# A nanobody against a putative Se/S carrier domain, mutation by mutation

The starting design was a 126-residue nanobody that sat with its CDR2 along a strand of the target and its CDR3 against the neighbouring surface. The target was a putative Se/S carrier protein-like domain-containing protein from Bacillota, possibly a single domain of it. Every structure and binding outcome here was computed, and nothing was measured.

Target sequence: MEHYFLFAFDSPHAAISAQRLLSGCGAVVMPTLRSITASCGMSLRLRDEAIEQAKAIMRASGISPALYRLYRVEQEGKETRCNLVEF

Starting nanobody: DVQLVESGGGLVQAGGSLRVSCAASGRTSSIYIMGWFRQAPGKEREFVAAIGWGEDVRYYADSVKGRFTISRDSAKNTVYLQMNSLKPEDTAVYYCAAIVRGSRGFPDTRSAYNYWGQGTQVTVSS

Predicted starting complex, target first:
Amino acid sequence: MEHYFLFAFDSPHAAISAQRLLSGCGAVVMPTLRSITASCGMSLRLRDEAIEQAKAIMRASGISPALYRLYRVEQEGKETRCNLVEF
Amino acid sequence: DVQLVESGGGLVQAGGSLRVSCAASGRTSSIYIMGWFRQAPGKEREFVAAIGWGEDVRYYADSVKGRFTISRDSAKNTVYLQMNSLKPEDTAVYYCAAIVRGSRGFPDTRSAYNYWGQGTQVTVSS
């Protein structure tokens, strides 16, 4: 079972800001999973090695926590499981 | 509009399992996400799990990950929550809820949900 971490956003401005902040962590843009939110189509994927650094950057960023969510995403066939990561 | 009816709540021993169900009726074609929330006495209603109505994407609160599984039967417009390895902390009224197309928010955002069931009690004894 493969997994990745995904930041999803409730505003395009928040997504663009986060992309800039997390570029050094190897964040990769991907389409937002359709069921997460209709507010923003841009999400940021991260590998395991980068996630603790990314959390610290986002906490310090000044971006409102209400504007983003972090998921651990697991894919199995057509089923996708998104576990909310609180931080 | 949309009516949601929960069933399957009850009393179960810690470590046990229970499955609750939510049947949707009415204008079910407008549903975008179905979710489960729970509320213990004296606490705020909290997110448990949600499932997308089109794509099979499932969302879980960190507190239930690995123990609870949400699923759906599209032919019956029914959503299930399978709860395994139950703990006394899981004791709550479990509410089914629906987000219709056009709502704003994440699957864990209570205010994004337009319709709510009346709830089913789940009690986990030690």
């Amino acid at each position: 079972m493969e997994h990745y971490f995904l930041f999803a956003f409730d505003s395009p401005h928040a997504a663009i800001s986060a992309q800039r902040l997390l570029s050094g962590c190897g964040a990769v843009v991907m389409p937002t999973l359709r069921s997460i939110t209709a507010s923003c189509g841009m999400s940021l994927r991260l590998r395991d090695e980068a996630i603790e650094q990314a959390k610290a950057i986002m906490r310090a960023s000044g971006i409102s926590p209400a504007l983003y969510r972090l998921y651990r995403v697991e894919q199995e066939g057509k089923e996708t499981r998104c576990n909310l990561v609180e931080f | 509009d949309v009516q949601l009816v929960e069933s399957g709540g009850g009393l179960v021993q810690a470590g046990g399992s229970l499955r609750v169900s939510c049947a949707a009726s009415g204008r079910t074609s407008s549903i975008y996400i179905m979710g489960w929330f729970r509320q213990a006495p004296g606490k705020e209603r909290e997110f448990v799990a949600a499932i997308g109505w089109g794509e099979d994407v499932r969302y879980y609160a960190d507190s239930v990950k690995g123990r609870f599984t949400i699923s759906r039967d599209s032919a019956k417009n029914t959503v299930y929550l399978q709860m395994n390895s139950l703990k006394p902390e899981d004791t709550a009224v479990y509410y089914c809820a629906a987000i219709v197309r056009g709502s704003r928010g994440f699957p864990d955002t209570r205010s994004a949900y337009n319709y709510w069931g009346q709830g089913t009690q789940v009690t986990v004894s030690s």

Numbering runs sequentially along each chain, without an antibody scheme. The binder's Asp56, Arg58 and Tyr60 paired their backbones with target Thr80, Cys82 and Leu84. Binder Tyr32, Ile33, Glu55 and Tyr59 met a target loop at Arg34 to Ile36, while Phe106 and Asp108 of CDR3 lay against target Arg69. Each variant was built on the running best and compared with it.

## T109Q

Thr109, in the binder's CDR3, only grazed target Arg69. Glutamine left predicted binding unchanged and was not kept. It brushed target Ala66 and Arg69, and nearby CDR3 residues gained hydrogen bonds while Phe106 lost target Thr37. The position was probably too peripheral to matter much.

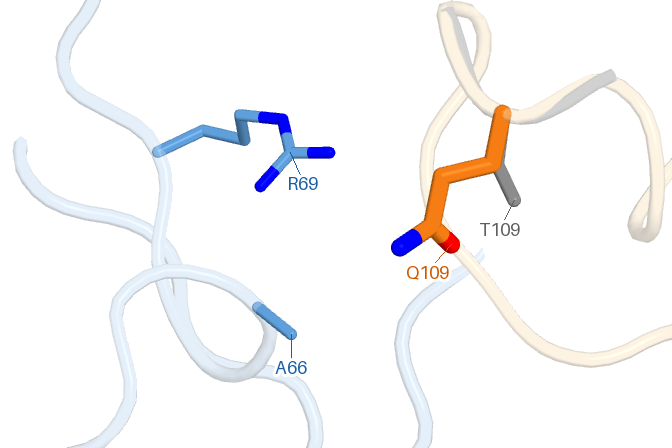
T109Q, with the old side chain in gray, the new one in orange, and target Ala66 and Arg69 in blue. In every panel, a dashed line is a polar contact in that particular model; the description keeps to bonds found in a majority of the models.

## D56P

Asp56 in CDR2 made a backbone hydrogen bond with target Thr80 and rested against the like-charged Glu79. With proline, predicted affinity stayed about the same, and the starting design remained the running best. Pro56 held no steady contact, so relief from repulsion may have offset the lost bond.

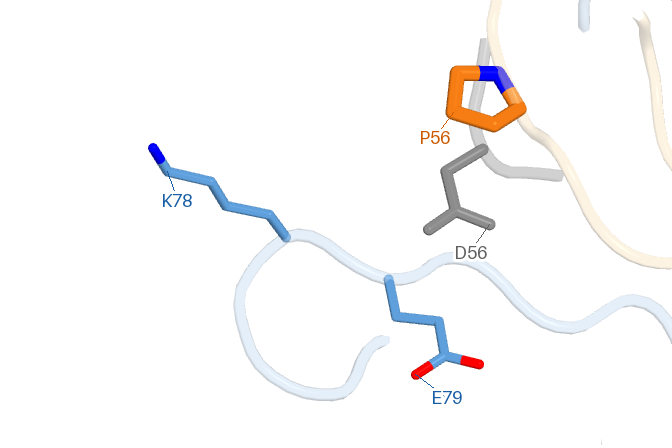
D56P beside target Lys78 and Glu79.

## Y59N

The ring of CDR2 Tyr59 lay among target Ser35, Ile36, Tyr71 and Cys82, its hydroxyl bonded to the Ile36 backbone. Asparagine greatly reduced predicted binding and was dropped. The variant could not be placed reliably on the target, plausibly because a short polar side chain cannot fill the ring's space.

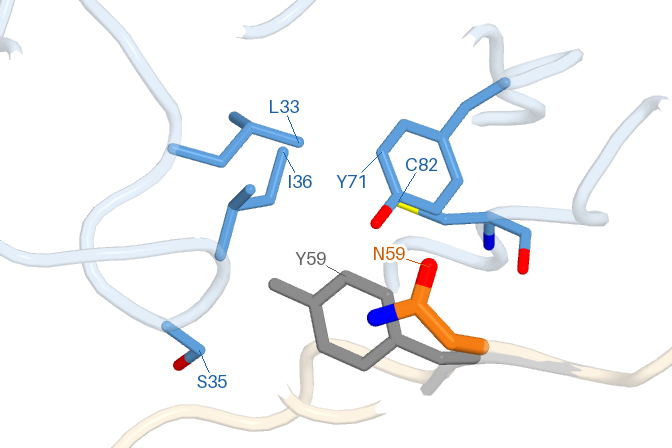
Y59N laid onto the earlier design's pose, with target Leu33, Ser35, Ile36, Tyr71 and Cys82.

## P107D

Pro107 in CDR3 leaned on target Ile36. Predicted affinity was far lower with aspartate, so proline stayed. No dependable arrangement of the complex emerged. A charge beside isoleucine could be costly, as could losing proline's restraint on the loop.

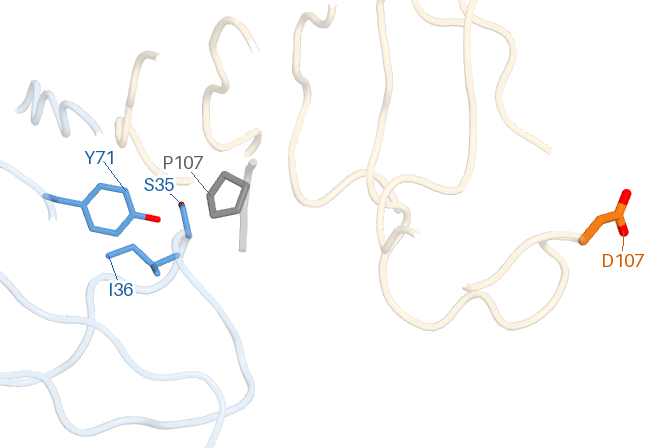
P107D superimposed on the earlier design's pose, near target Ser35, Ile36 and Tyr71.

## F106L

Phe106 of CDR3 was surrounded by target Ala8, Phe9, Asp10, Ile36, Thr37, Leu67, Tyr68 and Arg69. Changing it to leucine sharply reduced predicted binding, and the variant was set aside. Leu106 reached only Ala8, Tyr68 and Arg69, and binder Tyr59 lost its hydrogen bond. Hydrophobicity without the ring's reach was apparently insufficient.

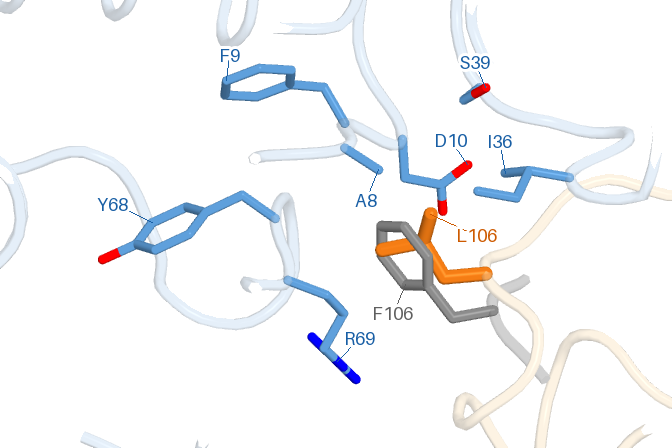
F106L among target Ala8, Phe9, Asp10, Ile36, Tyr68 and Arg69.

## Y59F

This mutation removed the hydroxyl through which binder Tyr59 bonded to the backbone of target Ile36. Predicted binding improved, and Y59F became the running best. Phe59 still met target Ser35, Ile36, Tyr71 and Cys82, while Ser35 gained contact with binder Val57 and lost it with Tyr32. The hydrogen bond may not have repaid the cost of stripping water from the hydroxyl.

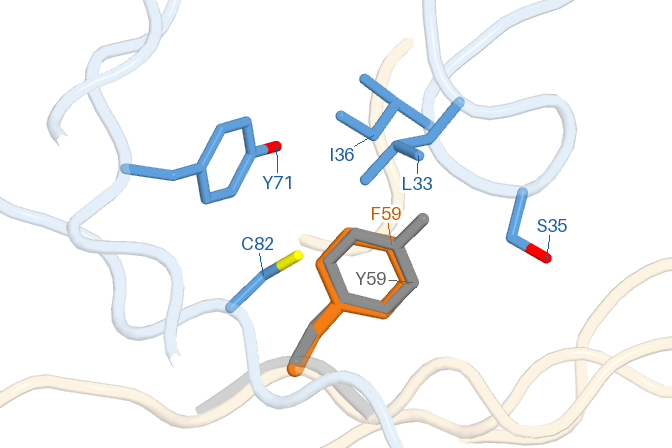
Y59F with target Leu33, Ser35, Ile36, Tyr71 and Cys82.

## F59M

Binder Phe59 now bridged the target's Ser35 and Ile36 to its Tyr71 and Cys82. Methionine gave much lower predicted affinity, and phenylalanine was retained. Met59 kept the loop contacts but lost Tyr71 and Cys82, a loss that new backbone hydrogen bonds from binder Gly105 apparently could not offset. Spanning this site seemed to need a flat ring.

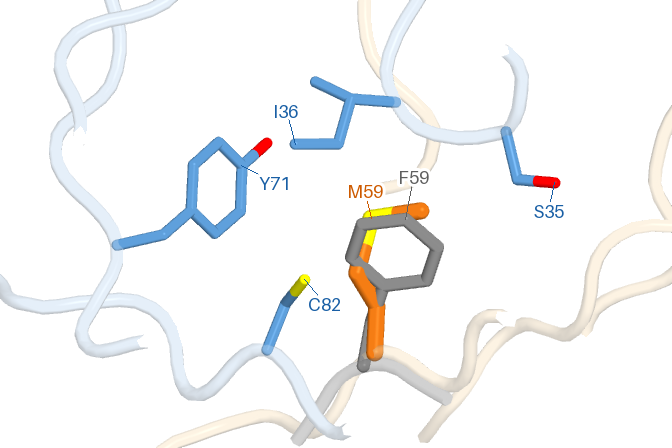
F59M with target Ser35, Ile36, Tyr71 and Cys82.

## G52D

Gly52 in CDR2 made only glancing contact with target Ser35. Aspartate raised predicted affinity and was carried forward with Y59F. The new side chain lay against Ser35 and hydrogen-bonded to it, the likeliest source of the gain.

The surroundings adjusted too. Binder Tyr32 and Gly105 engaged target Thr37, and Asp62 met target Glu86. Meanwhile, binder Arg104 lost its bond to the target's Asp10 backbone, and Phe106 and Pro107 came away from target Thr37 and Ile36, respectively.

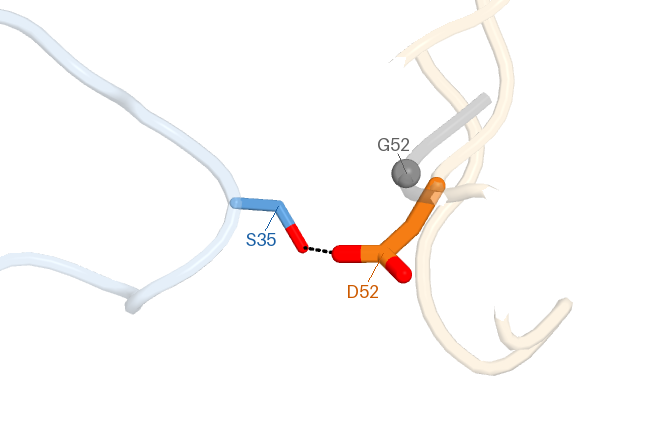
G52D next to target Ser35.

## R58Q

Arg58 in CDR2 formed a salt bridge with target Glu79 and backbone hydrogen bonds with Thr80 and Cys82. Predicted binding was unchanged with glutamine, so the running best stood. Gln58 kept the backbone pairing, hydrogen-bonded to Glu79 and touched target Arg81, which suggested that the salt bridge was replaceable.

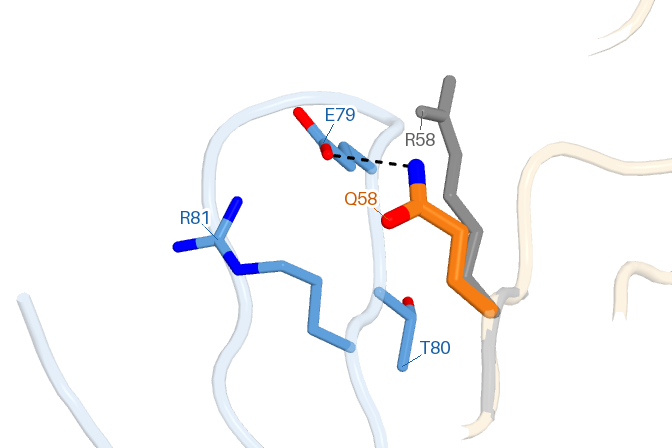
R58Q alongside target Glu79, Thr80 and Arg81.

## D52Q

Binder Asp52, hydrogen-bonded to target Ser35, was exchanged for the longer, neutral glutamine. Predicted affinity was lower, and aspartate stayed. Gln52 still touched Ser35 but made no hydrogen bond, supporting the idea that a short, well-placed acceptor mattered more than filling space.

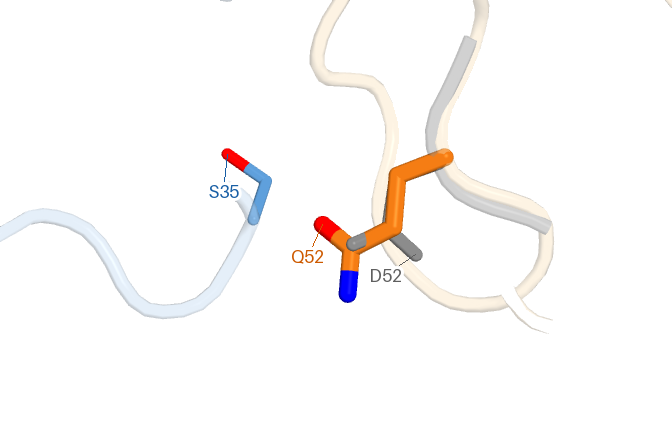
D52Q next to target Ser35.

## V57L

Val57 in CDR2 sat against target Ser35 and Thr80. Leucine reduced predicted binding and was not adopted. It also reached target Leu33, but binder Asp62 lost target Glu86, and Gly105 lost its backbone pairing with target Thr37. The extra bulk may have nudged the rest of the interface out of position.

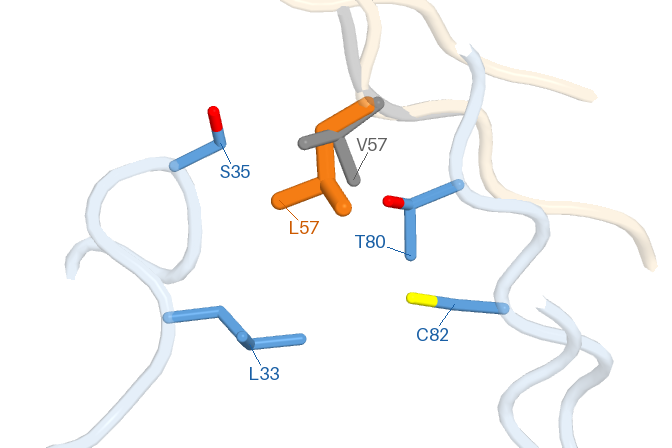
V57L among target Leu33, Ser35, Thr80 and Cys82.

## R58S

Binder Arg58, still lying on target Glu79 and salt-bridged to it, was shortened to serine. Predicted affinity was higher, and R58S joined G52D/Y59F in the running best. Ser58 retained only the backbone bonds to target Thr80 and Cys82, so the contacts did not explain the gain. Perhaps the long arginine and glutamine side chains both cost more to immobilize than their contacts returned.

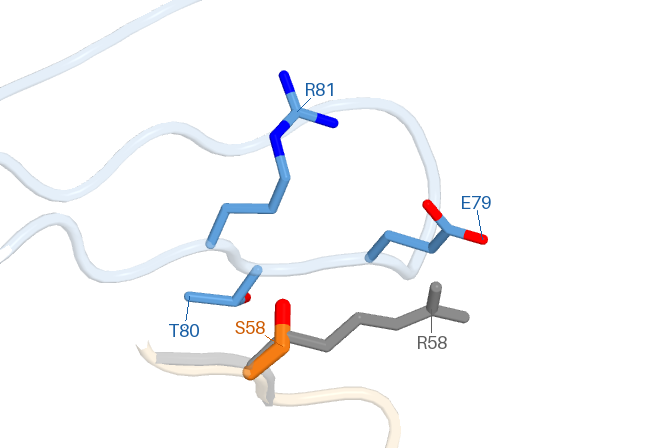
R58S alongside target Glu79, Thr80 and Arg81.

## R104L

Arg104 in CDR3 had begun with a salt bridge to target Asp10 but now simply rested on Ser39. Leucine made no appreciable difference to predicted binding and was not kept. It touched the same serine, while binder Glu55 formed a salt bridge with target Arg34 and Pro107 regained target Ile36. The charge at 104 seemed dispensable by this stage.

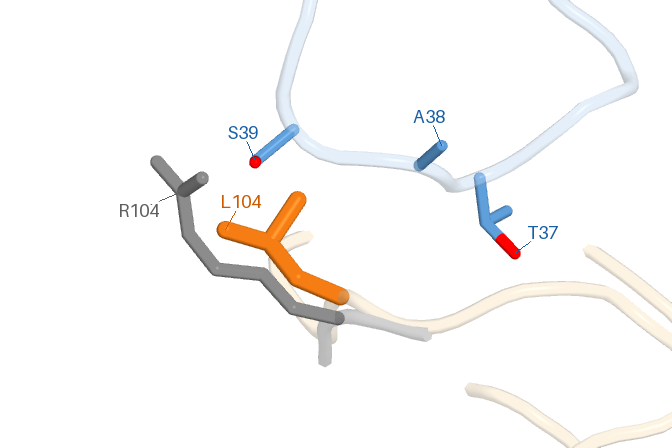
R104L near target Thr37, Ala38 and Ser39.

## F106I

Binder Phe106 still occupied its site between target Ala8 to Asp10 and Leu67 to Arg69, also touching Ile36 and Ala38. With isoleucine, predicted affinity fell steeply, and the mutation was discarded. Ile106 contacted only Arg69, the nanobody shifted, and its Asp108 no longer lay snugly against that arginine. As with leucine, a branched aliphatic group appeared unable to stand in for the ring.

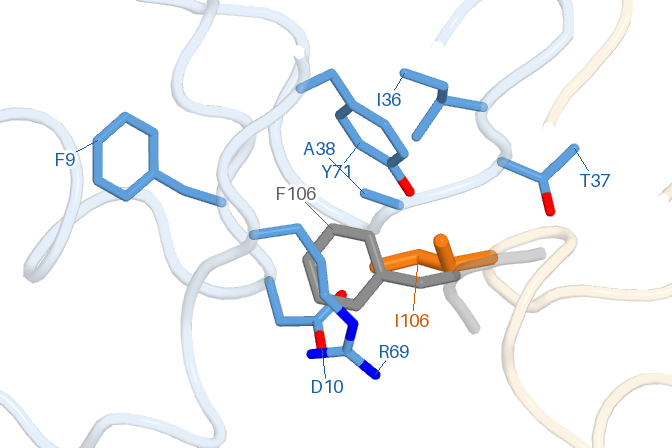
F106I among target Phe9, Asp10, Ile36, Ala38 and Arg69.

## G105S

Gly105 in CDR3 used its backbone to hydrogen-bond with target Thr37. Serine left predicted binding essentially unchanged, so glycine remained. The same bonds persisted, as one might expect of main-chain interactions. New contacts from binder Glu55, Asp62 and Pro107 to target Arg34, Glu86 and Ile36, respectively, brought no evident benefit.

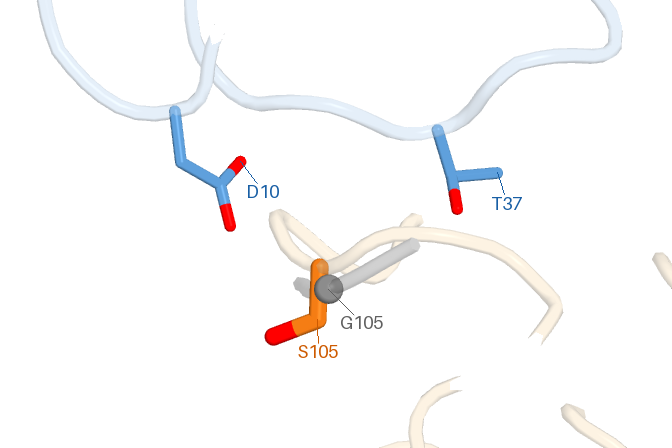
G105S near target Asp10 and Thr37.

## Y32W

Tyr32 in CDR1 hydrogen-bonded to the backbone of target Arg34 and touched Thr37. Predicted affinity held level with tryptophan, which was not carried forward. Trp32 gave up the bond but covered Ser35 as well as Thr37, and binder Pro107 returned to target Ile36. It looked like an even trade of polar contact for surface contact.

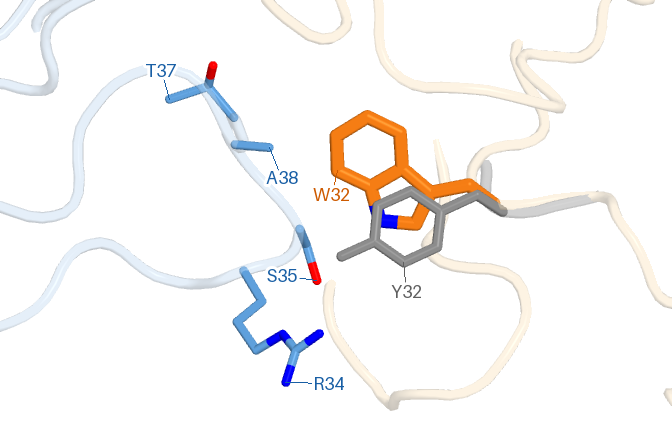
Y32W beside target Arg34, Ser35, Thr37 and Ala38.

## D56P on G52D/R58S/Y59F

In this background, binder Asp56 still touched target Glu79 and paired with the Thr80 backbone. Proline again left predicted binding unchanged, and the running best stood. This time Pro56 preserved the backbone bond and met target Lys78 and Glu79, while binder Glu55 gained a salt bridge to target Arg34. The aspartate side chain probably contributed little in either setting.

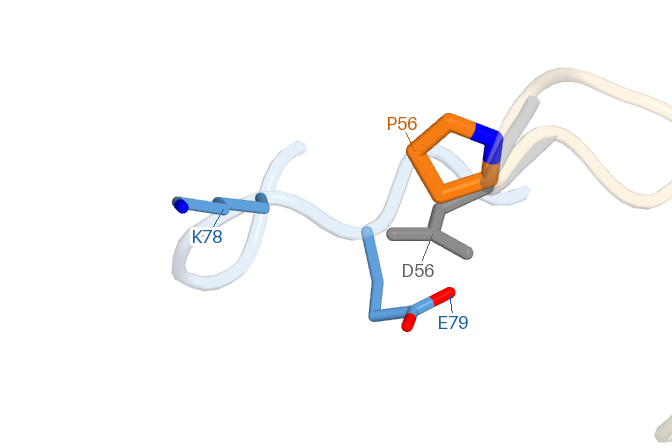
D56P beside target Lys78 and Glu79.

## D108F

Asp108 in CDR3 lay against target Arg69 and Leu84, forming a salt bridge with the arginine. Phenylalanine severely reduced predicted binding and was rejected. The modelled placement was too uncertain to read contacts from. Losing the charge pair and introducing a bulky ring were both plausible causes.

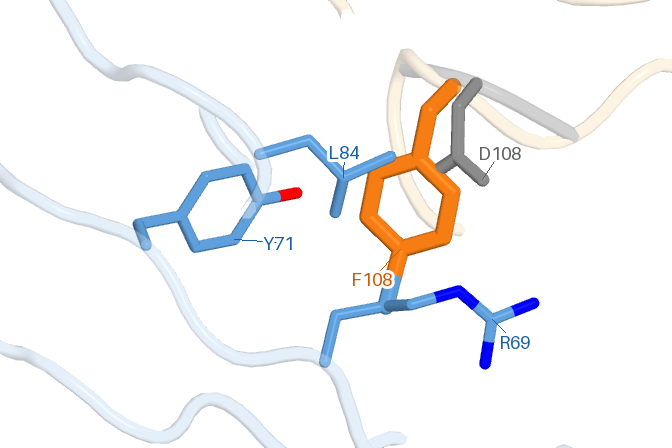
D108F with target Arg69, Tyr71 and Leu84.

## F59W

Binder Phe59, nestled among target Ser35, Ile36, Tyr71 and Cys82, was enlarged to tryptophan. Predicted affinity was far lower, so phenylalanine stayed. Trp59 touched the same residues, and binder Glu55 gained a salt bridge to target Arg34, leaving the drop unexplained by contacts alone. The indole may have been too large to fit without strain.

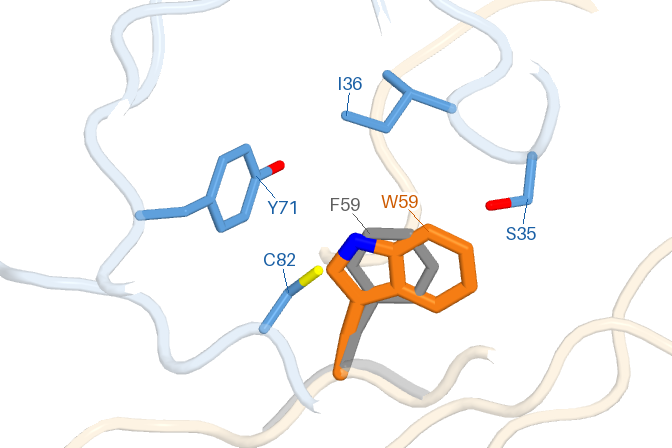
F59W with target Ser35, Ile36, Tyr71 and Cys82.

## G52D/R58S/Y59F

The best design overall carried G52D/R58S/Y59F, all in CDR2. Its predicted binding was greatly improved over the start, and its interface was modelled with confidence.

Final nanobody: DVQLVESGGGLVQAGGSLRVSCAASGRTSSIYIMGWFRQAPGKEREFVAAIDWGEDVSFYADSVKGRFTISRDSAKNTVYLQMNSLKPEDTAVYYCAAIVRGSRGFPDTRSAYNYWGQGTQVTVSS

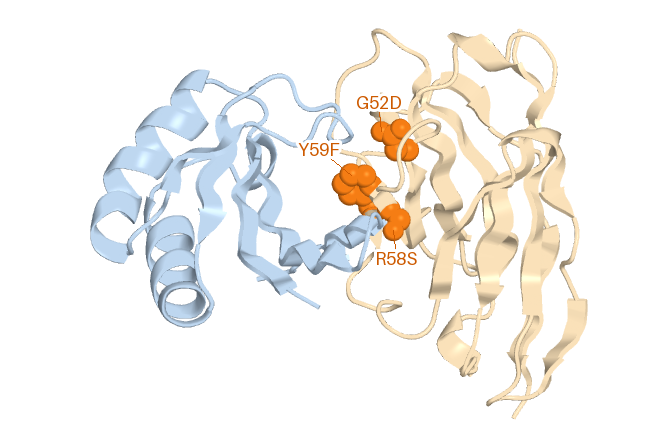
The final complex, with the target in pale blue, the binder in pale orange and the G52D/R58S/Y59F side chains as orange spheres.

## What this target wants from a binder

The predictions favored a binder that paired its backbone with target Thr80, Cys82 and Leu84 and placed phenylalanines at its own positions 59 and 106. At 59, facing target Ile36, Tyr71 and Cys82, phenylalanine outdid tyrosine, while asparagine, methionine and tryptophan were strongly disfavored. At 106, neither leucine nor isoleucine could replace the ring. Binder Pro107 and Asp108, the latter paired with target Arg69, also looked worth preserving, although each was tested with only one drastic substitution.

Around that core, the predictions favored compact binder side chains: aspartate at 52 to bond with target Ser35, valine over leucine at 57, and serine over arginine at 58. Binder positions 32, 56, 104, 105 and 109 tolerated the mutations tried without gaining from them. The changes to avoid, on these predictions, were swapping either phenyl ring for a differently shaped group, lengthening 52 or 57, and putting an acid at 107 or a bulky hydrophobe at 108.